The target was the cytidine and deoxycytidylate deaminase zinc-binding region from Alphaproteobacteria bacterium ADurb.Bin438.

Target sequence: MENKWHNRFFELAKLISTWSKDPSSKTAAIIVDDEHRIISTGYNGFSRGVNDDEARYENREVKYEIIVHAEVNAIMNALGKDLKGTSMYIYPYLPCTRCASQIIQAGIKKIYAPKADMPERWLKNLNLAKQILTEAGVEIEEIKI

Starting minibinder: GSEWAEEFIEGLAEFLEDFKEDGDEEEWKDMVEGLIDLFEYEVENTNDPEMIEELQEAIAMLREMLQ

Predicted structure:
């Protein structure tokens, strides 16, 4: 896949991430096929119809319990479609371990994320996520953008 | 609109202009049509009235680009 398509999908993911009401973490995911068509997108947020007032996002205990990650929303928005062999663009970071497990179960074969320096406290979870993705045969490509 | 809304619309327009400068008009047209479908899906599935209004503005801009 050419750099121009990586740039296009990361710019689009960055735009979609602005839809998130989470003041501290704005993320997006885009699922594409091998012809560069968008199958589905997602951004992090509370489930459809759930009260998403700003005060709820500022309440860390509640936010932690009910937030849905961008990767999961992208997979769920593709419900009823076959995701086997597809790719996922994830912005701005690689997935956490829980999202990595769901990416594997969805049959997604490759993920792309920006090359980024992560805080040391996140490296353990990130490395475990990379490990299980690799074990399952999911390709990981970190793109300098 | 709000400051967020202006940045989204401007960012979307810039994204599509950069896309078009790559010289592949059919890919550009397919992307614009795909974005319209994506945004229409989101309008039907969000309950945020500010987001609905901004997405409808974005859809209108995209439809104008196809004319």
């Amino acid at each position: 896949m050419e750099n121009k398509w990586h740039n296009r999908f990361f710019e689009l993911a960055k735009l979609i991430s602005t839809w998130s009401k989470d003041p501290s973490s704005k993320t997006a995911a885009i699922i594409v096929d091998d012809e560069h068509r968008i199958i589905s997108t997602g951004y992090n947020g509370f489930s459809r119809g759930v009260n998403d007032d700003e005060a709820r996002y500022e309440n860390r205990e509640v936010k932690y319990e009910i937030i849905v990650h961008a990767e999961v929303n992208a997979i769920m928005n593709a419900l009823g479609k076959d995701l086997k062999g597809t790719s996922m663009y994830i912005y701005p970071y690689l997935p956490c371990t829980r999202c990595a497990s769901q990416i594997i179960q969805a049959g997604i074969k490759k993920i792309y994320a920006p090359k980024a320096d992560m805080p040391e406290r996140w490296l353990k979870n990130l490395n475990l996520a990379k490990q299980i993705l690799t074990e399952a045969g999911v390709e990981i490509e970190e793109i300098k953008i | 609109g709000s400051e967020w809304a202006e940045e989204f619309i401007e960012g979307l327009a810039e994204f599509l202009e950069d896309f078009k400068e790559d010289g592949d008009e059919e890919e550009w047209k397919d992307m614009v049509e795909g974005l319209i479908d994506l945004f229409e899906y989101e309008v039907e599935n969000t309950n945020d009235p500010e987001m609905i209004e901004e997405l409808q503005e974005a859809i209108a801009m995209l439809r104008e680009m196809l004319q």

All structures and binding changes here were computed by a model, not observed in experiments.

## Design 1: L12M, D22E, E27S, N47A

Binder Asp22 had formed a salt bridge with target Arg8, while Glu27 paired with Lys4 and Arg8 and lay against Trp5. Binder Leu12 only grazed target Leu15, as Asn47 did Gly49 and Asp52.

In this variant, the predicted interaction was greatly weakened, so the starting sequence remained the working design. The model could not place the binder reliably. Losing the Glu27 charge beside a basic patch may have contributed.

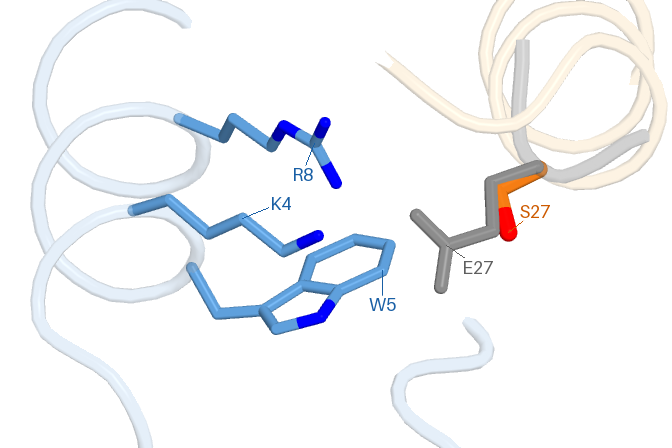
E27S laid onto the earlier pose near target Lys4, Trp5 and Arg8, with the old side chain gray, the new one orange and target residues blue. Throughout, dashed lines are the polar contacts of just the one model drawn; the discussion ignores those that don't recur across predictions.

## Design 2: F8L, Y41H

On the binder's first helix, Phe8 had rested on target Leu15 and Trp19. On the second, Tyr41 hydrogen-bonded to target Arg48 and leaned on Asn77.

Binding probably deteriorated, according to the model, and the pair was dropped. Leu8 kept target Leu15 but lost Trp19, and His41 kept only Asn77. Both side chains were smaller, so reduced coverage was a plausible cost.

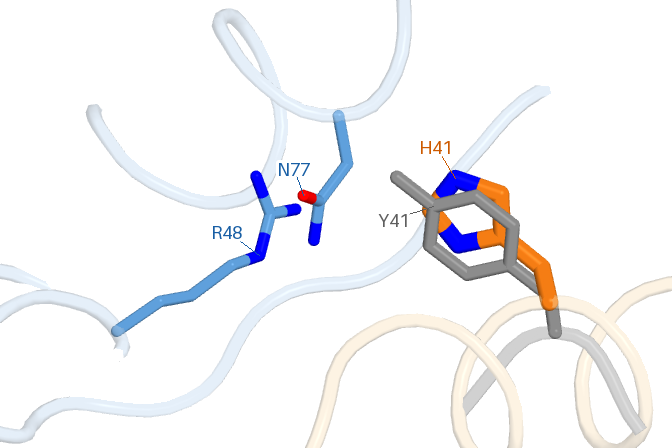
Y41H with target Arg48 and Asn77.

## Design 3: F19E, L35Q

Binder Phe19 had covered target Trp5 and Arg8, and Leu35, on the second helix, had contacted target Leu12.

The modelled interface bound far worse, and neither replacement was kept. The binder adopted a different pose, with Glu19 salt-bridged to target Arg8 and Gln35 hydrogen-bonded to the Ile38 backbone. These polar contacts apparently could not make up for the lost hydrophobic packing.

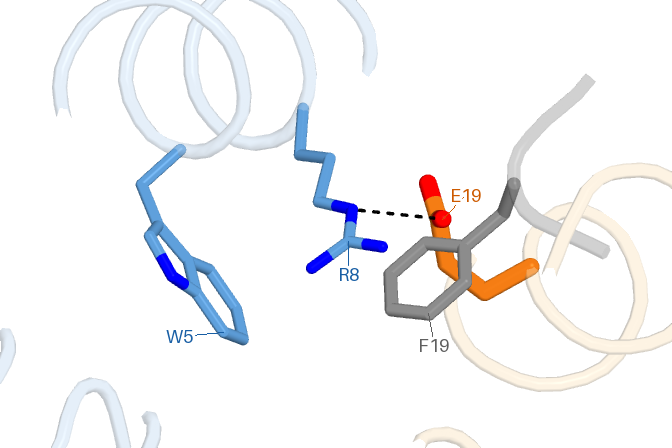
F19E with target Trp5 and Arg8.

## Design 4: F15G, M51Y

Binder Phe15 had sat among target Arg8, Glu11, Leu12 and Leu15. Met51, on the third helix, had touched target Trp19.

With these replacements, the complex was predicted to be much less stable, and they were discarded. No dependable pose emerged. Glycine removes the ring and favors helices poorly, making it the likelier cause, although Tyr51 was not tested separately.

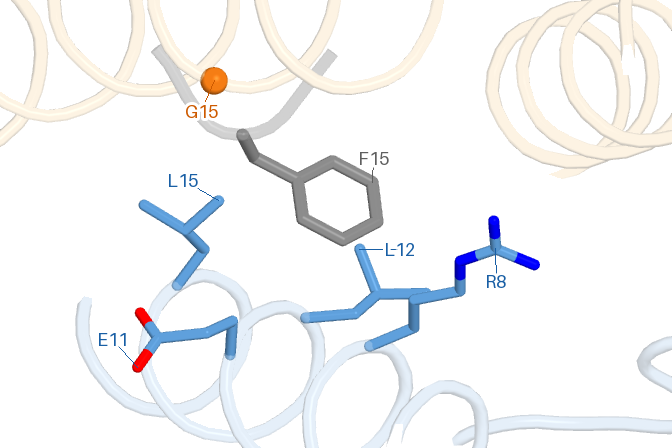
F15G laid onto the earlier pose, with target Arg8, Glu11, Leu12 and Leu15.

## Design 5: L12E, F39L, E42Q, D48Y

Binder Phe39 and Glu42 had both pressed against target Trp19, with Glu42 also hydrogen-bonding to Tyr43. In the binder's loop, Asp48 paired with target Lys21, while Leu12 on the first helix brushed target Leu15.

The computed interaction was severely weakened, leaving the working design unchanged. The binder's placement was too uncertain to read contacts from. Disturbed packing around target Trp19 was one possible explanation, and a new charge at largely inward-facing binder position 12 was another.

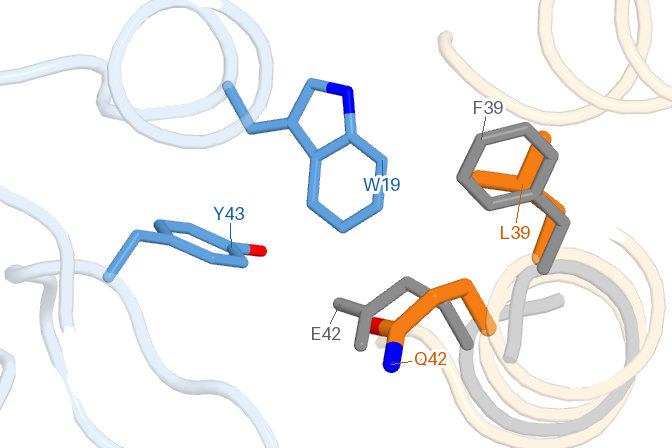
E42Q and F39L laid onto the earlier pose, with target Trp19 and Tyr43.

## Design 6: L12V, E27W, L38Y, N45W

Binder Leu12 had skimmed target Leu15, and Glu27 had engaged Lys4, Trp5 and Arg8. Binder Leu38 lay on target Thr41, and Asn45 lay on Arg48 with a backbone hydrogen bond.

Predicted binding deteriorated sharply, and the set was rejected. Again the model found no trustworthy arrangement. Three large aromatics on one helix may have crowded the interface.

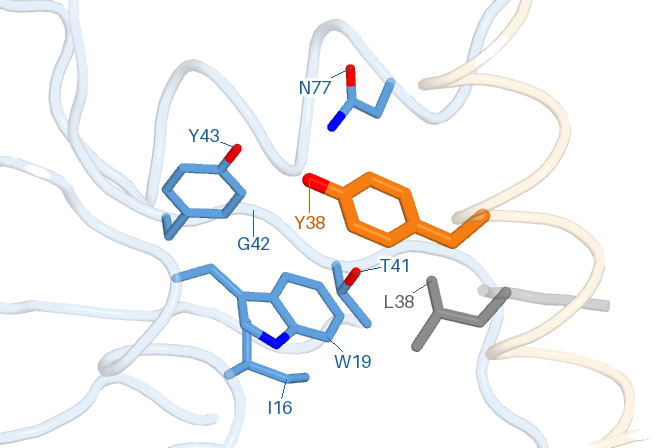
L38Y with target Ile16, Trp19, Thr41, Gly42, Tyr43 and Asn77.

## Design 7: G34D, Y41F

Binder Gly34, in the middle of the second helix, had made no lasting target contact. Tyr41 had touched target Asn77 and hydrogen-bonded to Arg48.

The interface was predicted to bind better, and this became the working design. Asp34 formed a salt bridge with target Arg37, lay against Ile38 and hydrogen-bonded to its backbone. Binder Asp30 also reached Arg37. Phe41 kept target Asn77 without the Arg48 bond. Filling the space beside the glycine probably helped, though the replacements were not separated.

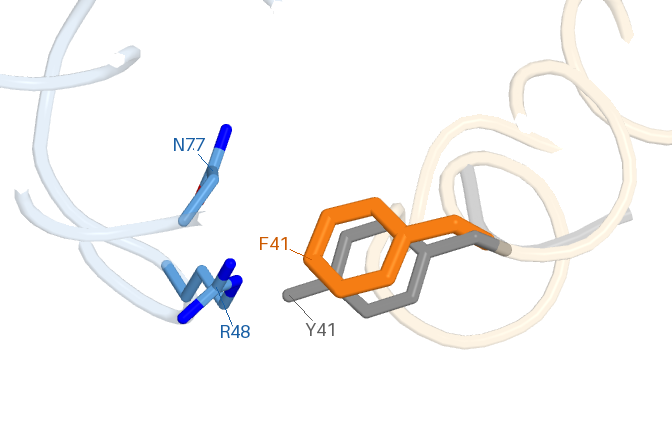
Y41F with target Arg48 and Asn77.

## Design 8: F8Y, E42Q

In the new working design, binder Phe8 and Glu42 both contacted target Trp19. Glu42 also lay against target Tyr43 and hydrogen-bonded to it.

The modelled complex was less stable with this pair, which was not retained. Tyr8 touched target Leu15 and Trp19 and gained a hydrogen bond to the latter. Gln42 kept the Tyr43 bond but lost its packing against both rings, which may have outweighed that gain.

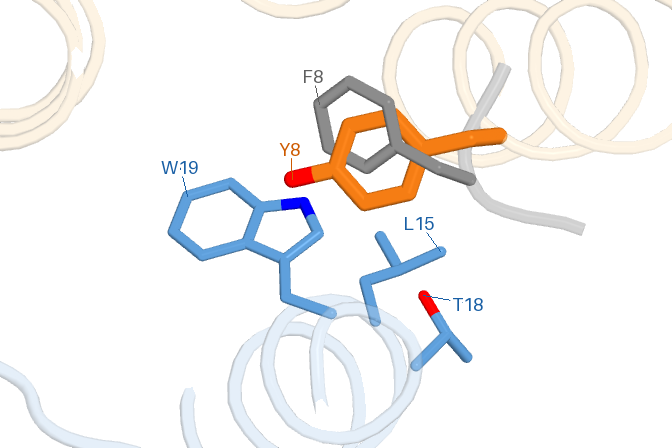
F8Y with target Leu15, Thr18 and Trp19.

## Design 9: F15L, D18Y, E33Q, F41M

Binder Phe15 had contacted target Arg8, Glu11, Leu12 and Leu15, and Phe41 had rested on Asn77. Binder Glu33 only grazed target Arg37, and Asp18 had no stable partner.

The predicted interaction was much weakened, so these were set aside. The binder's Leu15 lost target Arg8, Met41 and Tyr18 only brushed Asn77 and Asn7 respectively, and Gln33 held nothing. Giving up two phenylalanine rings probably loosened the fit.

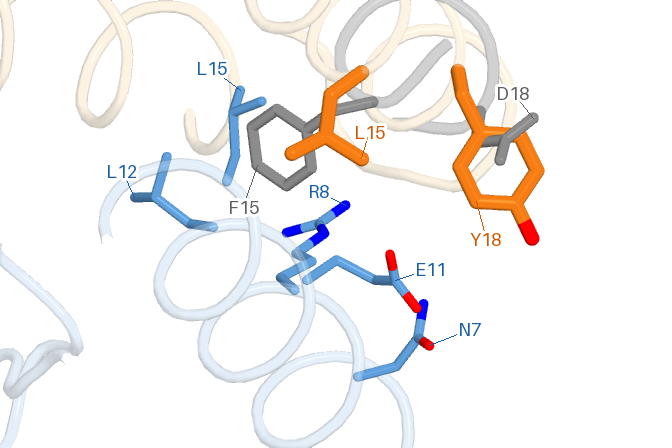
F15L and D18Y with target Asn7, Arg8, Glu11, Leu12 and Leu15.

## Design 10: D34N, L38T, D48Q, M51L

Binder Asp34 had engaged target Arg37 and Ile38, and Asp48 had paired with Lys21. Binder Leu38 touched target Trp19 and Thr41, and Met51 touched Trp19 and Tyr43.

Binding probably persisted about unchanged in the model, and the working design stayed. Asn34 lost the salt bridge but kept target Ile38 and its backbone bond. Thr38 made only faint contact, and Leu51 kept Trp19. Gln48 lay against target Lys21 and hydrogen-bonded to Tyr43 and the Trp19 backbone, perhaps offsetting the losses.

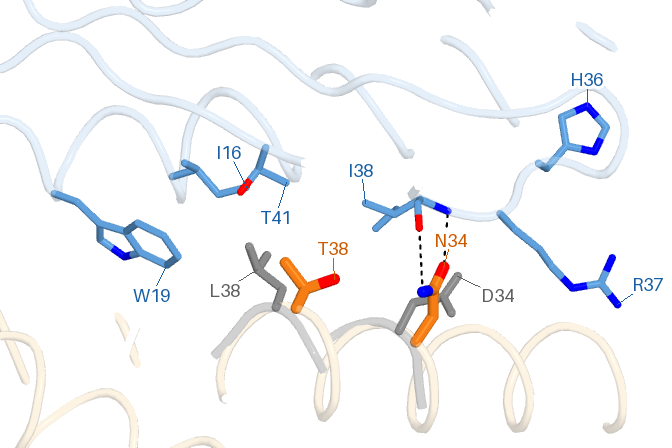
D34N and L38T with target Ile16, Trp19, His36, Arg37, Ile38 and Thr41.

## Design 11: F8Y, L12W, F19Q, F39Y

Binder Phe8 and Phe39 had flanked target Trp19, Phe19 had covered Trp5 and Arg8, and Leu12 had just reached target Leu15.

The computed interface bound far worse, and nothing was carried forward. Tyr39 kept target Trp19, but Tyr8 touched only Leu15. Gln19 hydrogen-bonded to target Arg8 and left Trp5. The binder's Trp12 met target Arg8 and Leu12, possibly displacing binder Phe15, which lost Glu11 and Leu12.

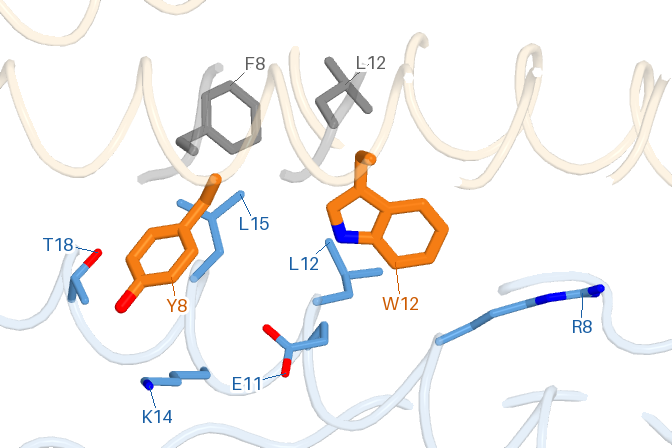
F8Y and L12W, with the old binder laid onto the new pose, beside target Arg8, Glu11, Leu12, Lys14, Leu15 and Thr18.

## Design 12: G11K, F19I, D24N, L38V

Binder Gly11 had scarcely reached target Leu15, and loop residue Asp24 had no steady contact. Binder Phe19 lay on target Trp5 and Arg8, and Leu38 on Trp19 and Thr41.

With these replacements, the complex was expected to be more stable, and it became the working design. Lys11 settled against target Leu15, Ile19 kept Trp5 and Arg8, Val38 kept Thr41, and Asn24 stayed free. Binder Asp18 gained a salt bridge and backbone hydrogen bond with target Arg8, and Asp22 reached Lys4, although Glu27 lost Arg8. Replacing a helical glycine and trimming two hydrophobic side chains may have improved the seating, but no single replacement could be credited.

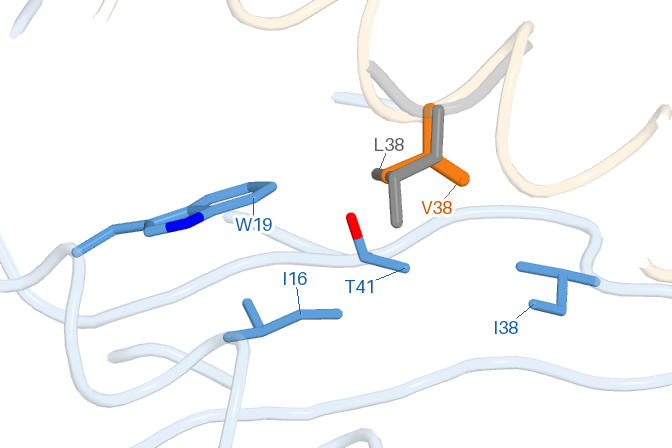
L38V with target Ile16, Trp19, Ile38 and Thr41.

## Design 13: F8M, D18G, E42F, N47Y

Binder Phe8 had contacted target Leu15 and Trp19, Asp18 had held Arg8, and Glu42 had engaged Trp19 and Tyr43. Binder Asn47 only brushed target Asp52.

The modelled interaction was weakened, and the set was dropped. Met8 kept only target Trp19, and Gly18 lost Arg8. Phe42 touched both target rings but could not hydrogen-bond to Tyr43. Tyr47 reached target Arg48 and Gly49, which apparently did not compensate.

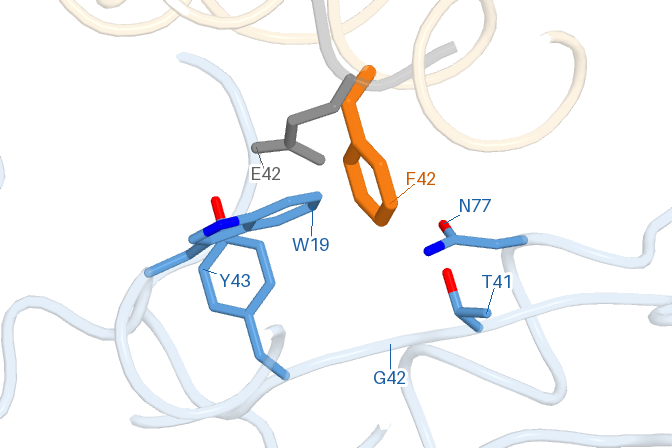
E42F with target Trp19, Thr41, Gly42, Tyr43 and Asn77.

## Design 14: F8M, F15S, I19V, N45F

Along the binder's first helix, Phe8 had touched target Leu15 and Trp19, Phe15 had touched Arg8 and Leu12, and Ile19 had touched Trp5 and Arg8. Binder Asn45 rested on target Arg48.

Predicted binding deteriorated greatly, so the working design stood. Val19 and Phe45 kept their predecessors' partners, but Met8 lost target Trp19 and Ser15 only grazed Arg8. Stripping both rings from this helix was the likely problem.

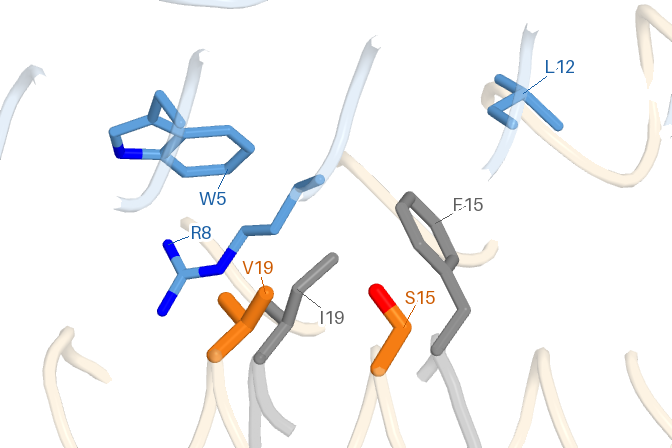
I19V and F15S with target Trp5, Arg8 and Leu12.

## Design 15: D22N, F41W, N45L, L55Y

Binder Asp22 had paired with target Lys4 and Arg8. Binder Phe41, Asn45 and Leu55 had rested on target Asn77, Arg48 and Trp19, respectively.

The interface was predicted to bind worse, and these were not kept. Trp41 hydrogen-bonded to the target's Asn77 backbone, Leu45 touched Arg48 and Asn77, and Tyr55 kept Trp19. However, Asn22 lost its partners and binder Asp18 also released target Arg8, suggesting that the lost charge pairing mattered.

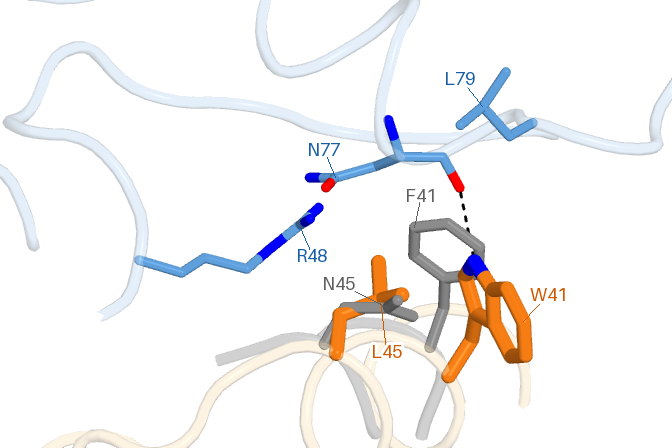
N45L and F41W, with the old binder laid onto the new pose, near target Arg48, Asn77 and Leu79.

## Design 16: E10R, W28M

Neither binder Glu10, on the first helix, nor Trp28, on the second, had made lasting contact with the target.

With this pair, the computed complex was less stable, and it was discarded. Neither new residue engaged the target, though binder Glu27 lost a hydrogen bond to target His36. The contacts explained little, and an effect on the binder's own fold or charge was possible.

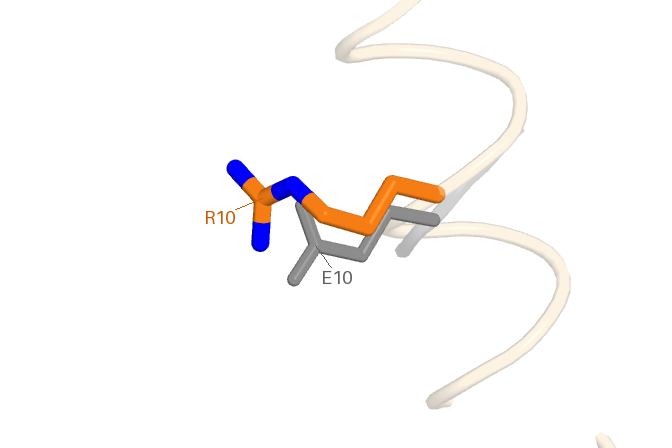
E10R, with no target residue close enough to be drawn.

## Design 17: D18Y, L35W, F41D, D48V

Binder Asp18 had held target Arg8. Binder Leu35, Phe41 and Asp48 had lain against target Leu12, Asn77 and Lys21, respectively.

The predicted interaction was greatly weakened, and the set was rejected. Tyr18 and Asp41 found no steady partners, while Val48 kept target Lys21. Trp35 spread across target Leu12 and Leu15, but binder Lys11 and Phe15 lost their contacts with that pair, perhaps through crowding.

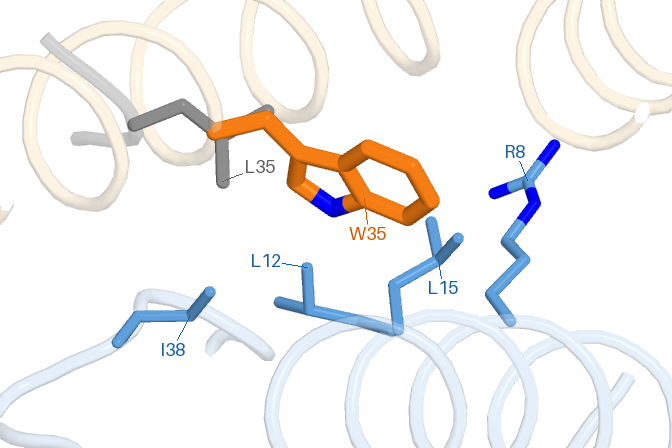
L35W with target Arg8, Leu12, Leu15 and Ile38.

## Design 18: F8I, D18Y, D30E, N45Q

Binder Phe8 had covered target Leu15 and Trp19. Binder Asp18 and Asp30 had formed salt bridges with target Arg8 and Arg37, respectively, and Asn45 had touched Arg48.

Binding probably deteriorated substantially, by the model's estimate, and none was adopted. Ile8 touched only target Thr18, Tyr18 was unengaged, and Glu30 touched Arg37 without the salt bridge. Gln45 gained a hydrogen bond to target Arg48, seemingly too little to offset those losses.

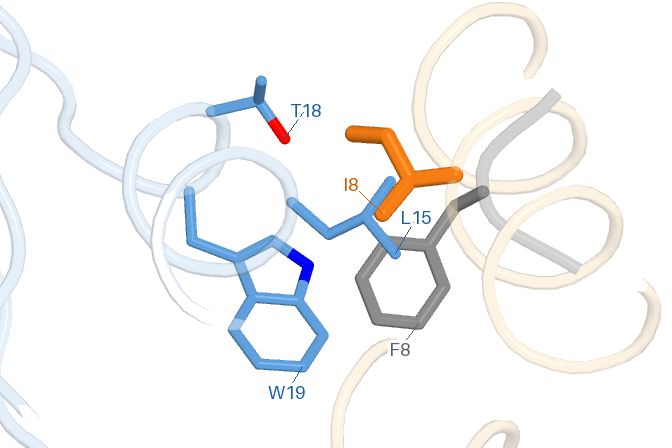
F8I with target Leu15, Thr18 and Trp19.

## Design 19: F15M, D18N, D30I, E42M

Binder Phe15 had contacted target Arg8 and Leu12, while Asp18 and Asp30 had paired with Arg8 and Arg37, respectively. Binder Glu42 lay against target Trp19 and Tyr43, hydrogen-bonding to the latter.

The modelled interface bound worse, and the working design was retained. Met15 touched target Glu11 and Leu12, and Asn18 lost Arg8. Ile30 and Met42 kept their packing but not their polar bonds, which suggested that shape alone was insufficient here.

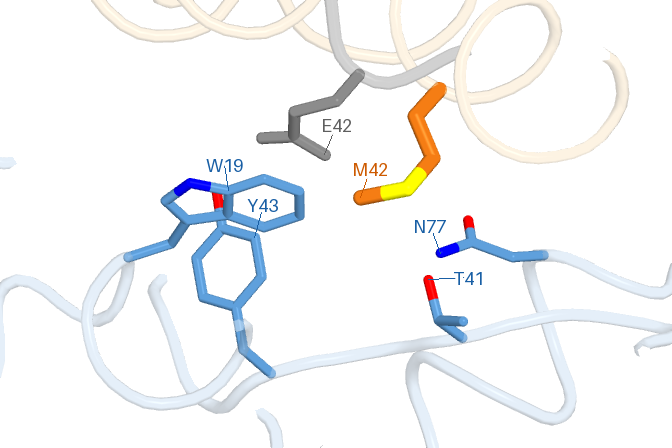
E42M with target Trp19, Thr41, Tyr43 and Asn77.

## What the predictions favored

Design 12 was the best overall, carrying G11K, F19I, D24N, G34D, L38V and Y41F. It was predicted to bind far better than the start, with a confidently modelled interface.

Final sequence: GSEWAEEFIEKLAEFLEDIKEDGNEEEWKDMVEDLIDVFEFEVENTNDPEMIEELQEAIAMLREMLQ

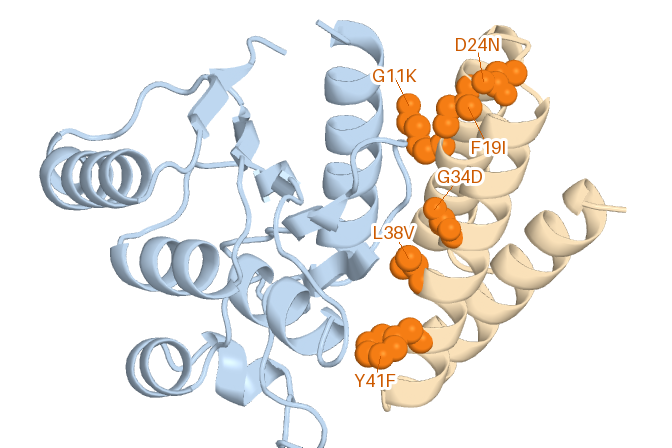
The whole final complex, with the target pale blue, the binder pale orange and side chains that differ from the start as orange spheres.

The predictions favored a hydrophobic center. Binder Phe8, Phe39, Met51 and Leu55 surrounded target Trp19, Phe15 and Leu35 covered target Leu12, and Met31 met Trp5, Phe9 and Ile38. Every design that replaced Phe8 or Phe15 fared worse, though always with other replacements present. Binder position 19 suited a hydrophobic residue such as isoleucine against target Trp5, position 38 a compact one against Thr41, and position 41 phenylalanine against Asn77. Side chains at binder positions 11 and 34 supplied contacts that glycine had not.

Around that center, the predictions favored acidic binder residues: Asp18 and Asp22 for target Arg8 and Lys4, Asp30 and Asp34 for Arg37, and Glu42 for Tyr43. Asparagine at 34 was tolerated in one combination. The predictions argued against shrinking the central rings, making binder positions 19 or 35 polar, adding bulky aromatics at 12, 35 or 38, and removing the acids facing target Arg8.